Designing a nanobody against a ParE-like toxin domain

A methionine on a loop of the target, a bacterial ParE-like toxin domain-containing protein, offers a flexible, hydrophobic side chain in a site rich in lysine and arginine. The binder is a 125-residue nanobody, numbered sequentially along its chain.

Target sequence: MKLVFTEKFKKDYKKLSPAIQRQTDKKLKFFAEKPFHTSFRIKKMQSKVGIYEASINMQYRFLFQIDGSTCILLRIGKHNILEK

Starting nanobody: QVQLQESGGGLVQAGGSLRLSCAASGRIDSTYEMGWFRKAPGKEREFVAAIVLSDGTTYYADSVKGRFAFSRDNAKNTVYLQMNSLKPEDTAVYYCVAERFPPRSSSSNEFEKYWGQGTQVTVSS

Predicted starting complex, target first:
């Protein structure tokens, strides 16, 4: 699966600590290989059609959309920030 | 399999301190994160703190940052949460959690996240 990074996602990523950025990099590499692995705890956002949430770690999550074989990365942040 | 046992909860006055312990049994190695979540009545379970076992990185919920400190004792397979400057809003059942990454199997049916039974922390005003 090909990953496409939005400008909003890139801005969010820059706000993360270096340690969380390293975890994000490792998780996104695995996500590109196995996007539906249960460890991502993927769920559909109830308030936003076609948007999904996946886990980076115990606190951080990212939002994405699927367009064919492409995954569009929308946002990354703490759980409460992504629920708007 | 991993089993987690919390201890160290109790009743404390506001401004006080407690130290929670979580002893892990089973196969815990550097591929795990360990952490704490809490559940207060009428609220959803929320993240408190975690430690990445491979490099010792810790991270915290904003509500506890600067007051709570995570540490571990590799020899005893145990992690600790030092809770200082406790507030009544910290009152909750605290759960230890362990989650493995990468997964042992790439199968979508395996999820290696384990929870303890919880320990009550009550902070009185």
């Amino acid at each position: 699966m090909k990953l496409v990074f939005t400008e909003k996602f890139k801005k969010d990523y820059k706000k993360l600590s270096p340690a969380i950025q390293r975890q994000t990099d490792k998780k996104l590499k695995f996500f590109a290989e196995k996007p539906f692995h249960t460890s991502f705890r993927i769920k559909k956002m109830q308030s936003k059609v076609g948007i999904y949430e996946a886990s980076i770690n115990m606190q951080y999550r990212f939002l994405f959309q699927i367009d064919g074989s492409t995954c569009i990365l929308l946002r990354i942040g703490k759980h409460n920030i992504l629920e708007k | 399999q991993v089993q987690l046992q919390e201890s160290g909860g109790g009743l404390v006055q506001a401004g006080g301190s407690l130290r929670l312990s979580c002893a892990a049994s089973g196969r815990i190695d550097s591929t795990y994160e360990m952490g704490w979540f809490r559940k207060a009545p009428g609220k959803e379970r929320e993240f408190v703190a975690a430690i990445v076992l491979s490099d010792g990185t810790t991270y915290y919920a904003d509500s506890v940052k600067g007051r709570f400190a995570f540490s571990r004792d590799n020899a005893k397979n145990t992690v600790y949460l030092q809770m200082n400057s406790l507030k009544p809003e910290d009152t909750a059942v605290y759960y230890c959690v362990a989650e493995r990454f990468p997964p042992r199997s790439s199968s979508s049916n395996e999820f290696e996240k384990y929870w303890g039974q919880g320990t009550q922390v009550t902070v009185s005003s």

All structures and binding effects here are predictions from computer models, not measurements.

That methionine, target M58, initially lies against binder F37, F47 and V97. The nanobody's CDR2 loop reaches target A19, I20, R22 and N57, while CDR3 covers target K27, F30, H37 to S39 and R41. Every replacement is in the nanobody, and each variant is compared with the parent sequence, the best design so far.

1. What does P103M do in CDR3? Result: It is predicted to be neutral, and the parent sequence stays. Proline rests on target F30 and H37, whereas methionine lies against target K26 and K27. Binder F101 loses target F30, while binder P102 picks up target H37 and binder E99 reaches target M58. Gains and losses plausibly cancel.

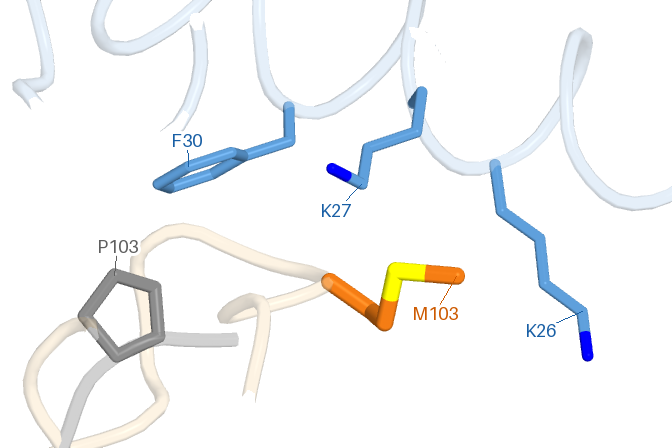
P103M near target K26, K27 and F30, with the old binder overlaid on the new pose and the old side chain gray, the new orange and the target blue. The close-ups each come from a single predicted structure, whose polar contacts are dashed; the discussion ignores those that don't recur across predictions.

2. How does D55E+E110S, in CDR2 and CDR3, fare? Result: Predicted affinity is higher, and this becomes the parent sequence. The longer E55 keeps the salt bridge to target R22. S110 only grazes target H37, giving up the backbone hydrogen bond from E110 to target T38. Binder E33 gains contact with target M58, and binder K65 nears the like-charged target K78. This variant alone cannot apportion the credit.

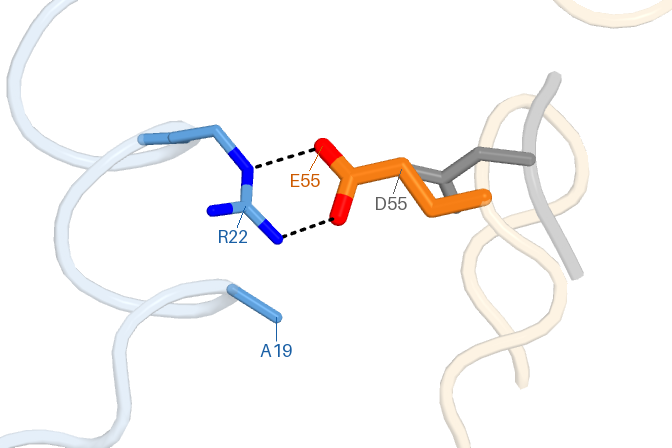
D55E beside target A19 and R22.

3. What if E55D restores the aspartate while S110 remains? Result: The calculation disfavors it, so E55 stays. D55 has no lasting target contact, binder E33 leaves target M58, and binder Y59 loses its hydrogen bond to target N57. Aspartate did reach target R22 in the starting design, but glutamate's extra methylene probably makes that bridge easier to hold.

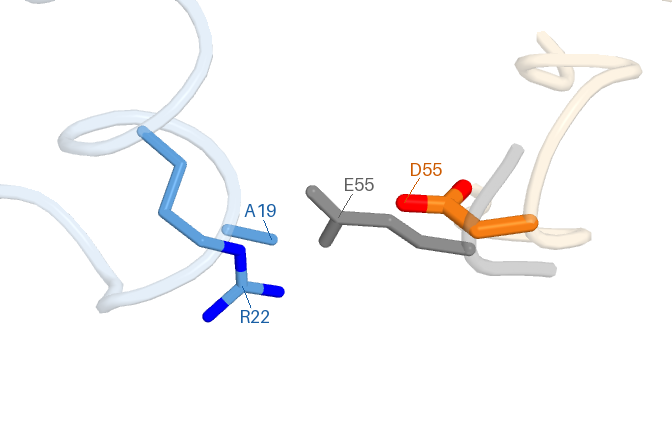
E55D beside target A19 and R22.

4. What follows from E99V in CDR3? Result: Predicted affinity is lower, and E99 is kept. Valine touches target M58 but cannot form glutamate's salt bridge with target R41. A little more hydrophobic contact apparently does not repay the loss of the arginine's charged partner.

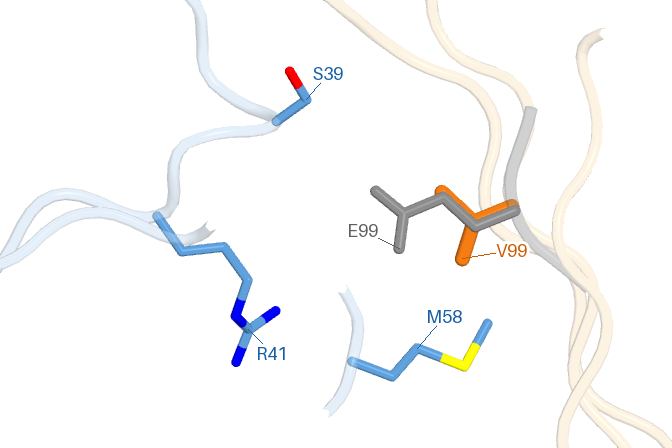
E99V among target S39, R41 and M58.

5. What about T57S+Y59L, both in CDR2? Result: The pair is predicted to be deleterious and is dropped. Serine, lacking threonine's methyl, only brushes target A19. Leucine still meets target I20 and Q59 but lacks tyrosine's hydrogen bonds to target N57 and the M58 backbone. Binder E33 takes over the backbone bond and abandons target Q23. Either replacement could be responsible.

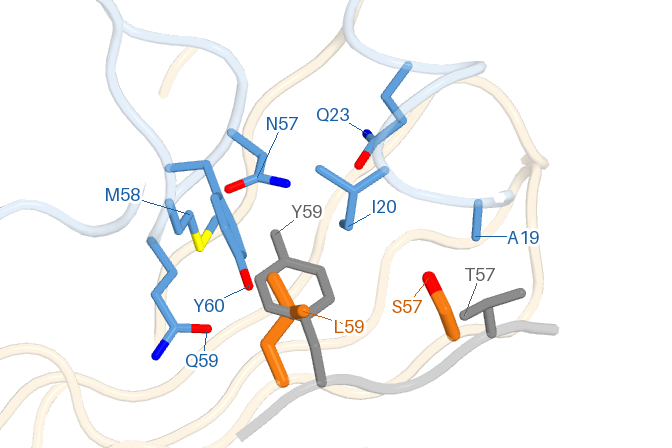
T57S+Y59L with target A19, I20, N57, M58 and Q59.

6. How does G35F+Y59L, in CDR1 and CDR2, compare? Result: It is strongly disfavored by the calculation and discarded. No reliable binding pose emerges, so the new contacts are unknown. G35 sits at the edge of target M58, where a phenyl ring might not fit, but Y59L also removes the tyrosine's hydrogen-bonding group.

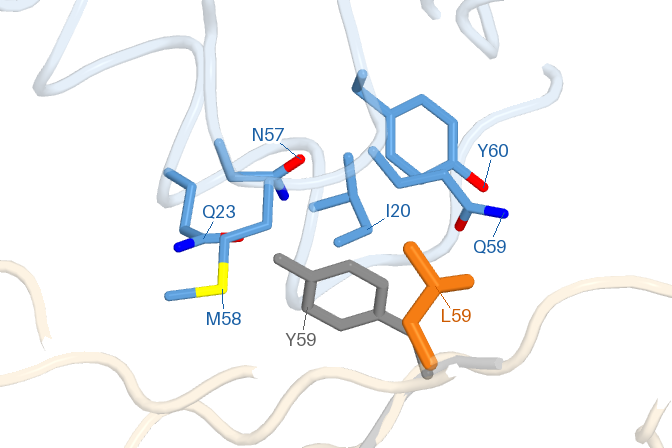
Y59L near target I20, N57, M58 and Q59, with the variant overlaid on the earlier pose.

7. What is the effect of S108N+K113M in CDR3? Result: It is predicted to be beneficial and becomes the parent sequence. K113 places a positive charge near target R41, whereas neutral methionine merely skims that arginine. In this model N108 makes no consistent contact, losing the backbone hydrogen bond from S108 to target T38. Relief of repulsion is a reasonable explanation, although neither replacement is tested alone.

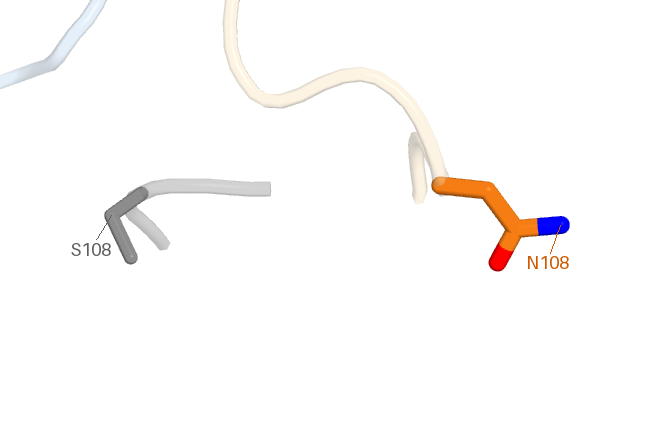
S108N, with the old binder overlaid on the new pose and no target residue close enough to draw.

8. What does V52I do in CDR2? Result: The calculation favors it, and I52 joins the parent sequence. Both side chains lie against target Q23, while binder F111 loses its packing with target T38. Isoleucine's extra carbon may fill the space better, but the contacts do not establish why.

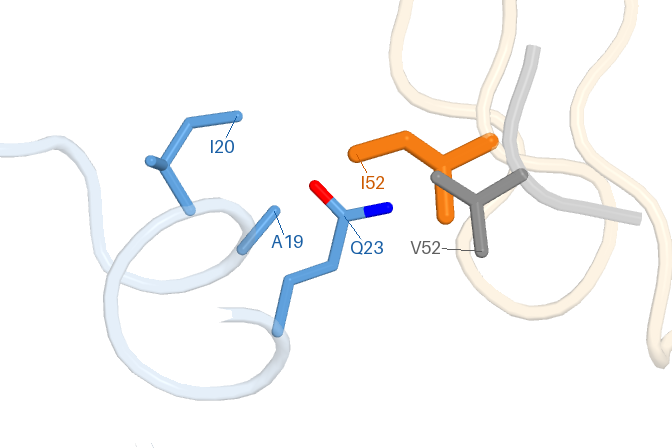
V52I beside target A19, I20 and Q23.

9. Where does E33D+R104P, in CDR1 and CDR3, lead? Result: Predicted affinity is much lower, and neither replacement is kept. D33 preserves the hydrogen bond to target Q23 but loses target M58. P104 meets target K26, where R104 had no stable contact. The nanobody shifts, and binder Y59 loses target I20, Y60 and the M58 backbone. New salt bridges, from binder E44 and E99 to target K43 and K27 respectively, evidently do not compensate.

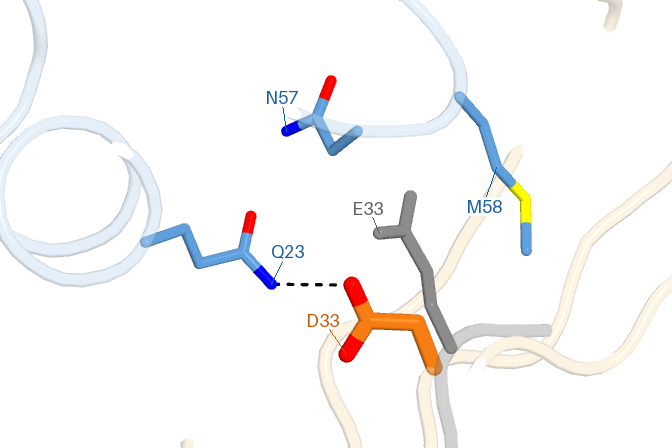
E33D near target Q23, N57 and M58.

10. And F101Y+P103L, both in CDR3? Result: This variant is predicted to be strongly deleterious and is set aside. F101 lies across target K26, K27 and F30. Tyrosine keeps K27 but turns toward target S39 and N57, hydrogen bonding to target R41. Leucine gives up proline's packing on target F30 and H37 for glancing contacts. Binder S106 and S107 lose target K34 and H37. The added hydroxyl or the lost proline may rearrange the loop, although proline was dispensable in P103M.

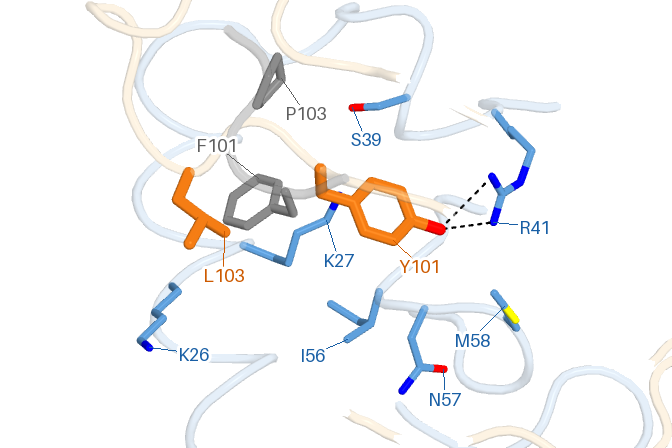
F101Y+P103L with target K26, K27, S39, R41 and N57.

11. What does E33D do on its own? Result: The calculation strongly disfavors it, so E33 remains. Aspartate holds neither target Q23 nor M58, and the pose moves. Binder Y59 loses its bond to the target M58 backbone, and binder F101 leaves target K26 and F30. With charge unchanged, the shorter reach is the likely cause, and it could account for E33D+R104P too.

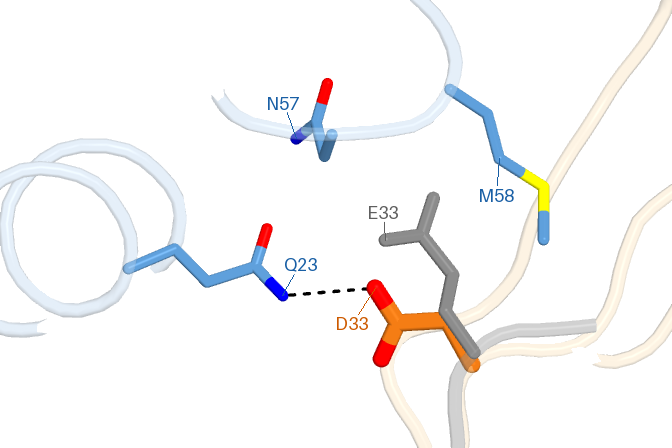
E33D alone, near target Q23, N57 and M58.

12. How does Y59I+R104P, in CDR2 and CDR3, turn out? Result: Predicted affinity falls sharply, leaving the parent sequence in place. Isoleucine makes only faint contact with target I20, N57 and Q59, without tyrosine's hydrogen bonds, and P104 just grazes target H37. Binder S106, S107 and N108, which in the parent's current model meet target K34, H37 and T38, all let go. Proline's restricted backbone may distort this stretch.

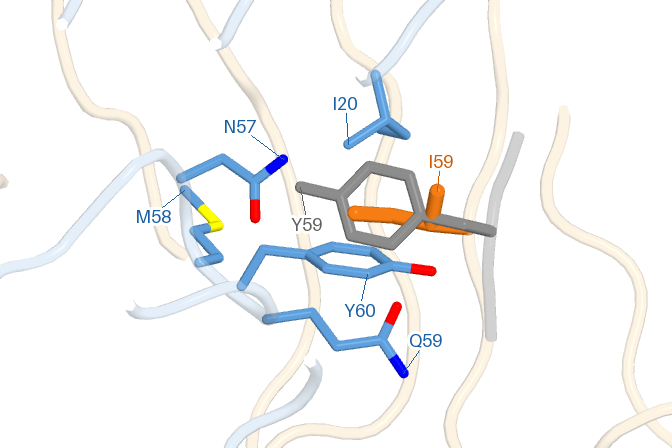
Y59I among target I20, N57, M58, Q59 and Y60.

13. What happens with E33D+S106D, in CDR1 and CDR3? Result: It is predicted to be deleterious and is not kept. D33 bonds to target Q23 but again misses target M58. S106 fits against target F30 and K34, whereas aspartate holds neither, despite the lysine's opposite charge. The penalty is milder than for E33D alone, so S106D cannot simply be blamed.

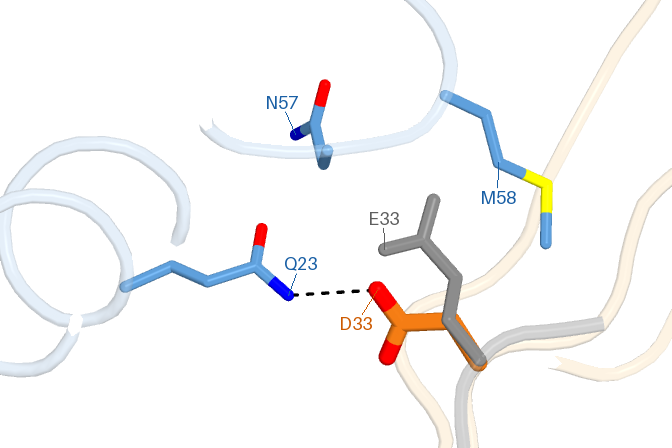
E33D from this pair, near target Q23, N57 and M58.

14. What comes of I52K+S110T, in CDR2 and CDR3? Result: Predicted affinity is far lower, and the pair is dropped. The model finds no dependable pose. Lysine brings positive charge to a basic site where isoleucine lay against target Q23, while threonine adds a methyl where serine brushed target H37. Lysine is the likelier cause, though that is an inference.

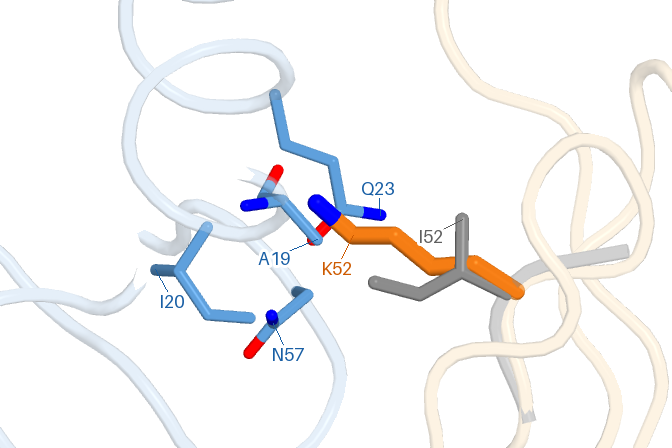
I52K near target A19, I20, Q23 and N57, with the variant overlaid on the earlier pose.

15. What does Y59I do by itself? Result: It is predicted to be neutral, and the parent sequence keeps Y59. Isoleucine again only skims target I20, N57 and Q59. Binder E33 leaves target Q23 to meet N57 and bond to the M58 backbone, perhaps substituting for tyrosine. Tyrosine is thus replaceable in the model, and the Y59I+R104P penalty points to the proline or the combination.

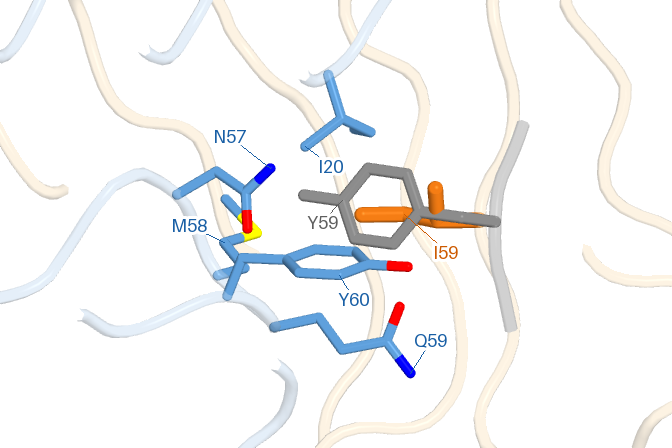
Y59I alone, among target I20, N57, M58, Q59 and Y60.

16. How does E33R+F111Q, in CDR1 and CDR3, fare? Result: It is heavily disfavored by the calculation and is not adopted. No credible pose forms. Arginine reverses the charge of the residue serving target Q23 and M58, while glutamine replaces a ring that only lightly touches target T38. Repulsion from the basic site is plausible, but the replacements are not separated.

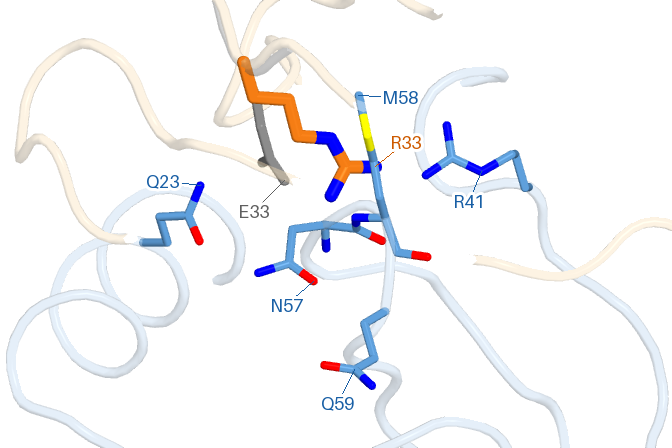
E33R near target Q23, R41 and M58, with the variant overlaid on the earlier pose.

The best design overall is variant 8, carrying V52I+D55E+S108N+E110S+K113M. Its predicted affinity is much higher than the starting design's, and its modelled interface is moderately confident.

Final nanobody: QVQLQESGGGLVQAGGSLRLSCAASGRIDSTYEMGWFRKAPGKEREFVAAIILSEGTTYYADSVKGRFAFSRDNAKNTVYLQMNSLKPEDTAVYYCVAERFPPRSSSNNSFEMYWGQGTQVTVSS

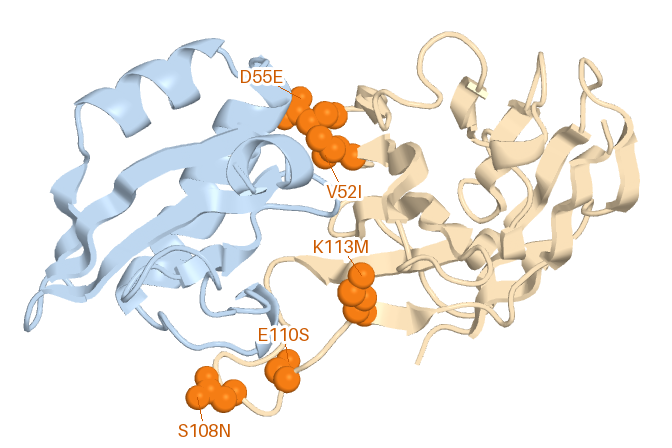
The final complex, with the target pale blue, the binder pale orange and side chains that differ from the start as orange spheres.

What does this target want from a binder? The predictions favor glutamate at binder 33 to reach target Q23 and M58, at 55 for target R22, and at 99 for target R41. They prefer isoleucine to valine at binder 52, against target Q23. Binder F37, F47 and V97 surround target M58, and binder D62 pairs with target K78, though none was varied. Binder F101 and P103 cover target F30, and binder 106 to 108 follow target K34, H37 and T38. Binder 59 accepts tyrosine or isoleucine, and 103 proline or methionine.

The predictions argue against shortening binder E33 or E55, or removing the charge of E99. Less certainly, because the evidence comes from pairs, they favor a neutral residue at binder 113 and warn against positive charge at 33 or 52, bulk at 35 and proline at 104.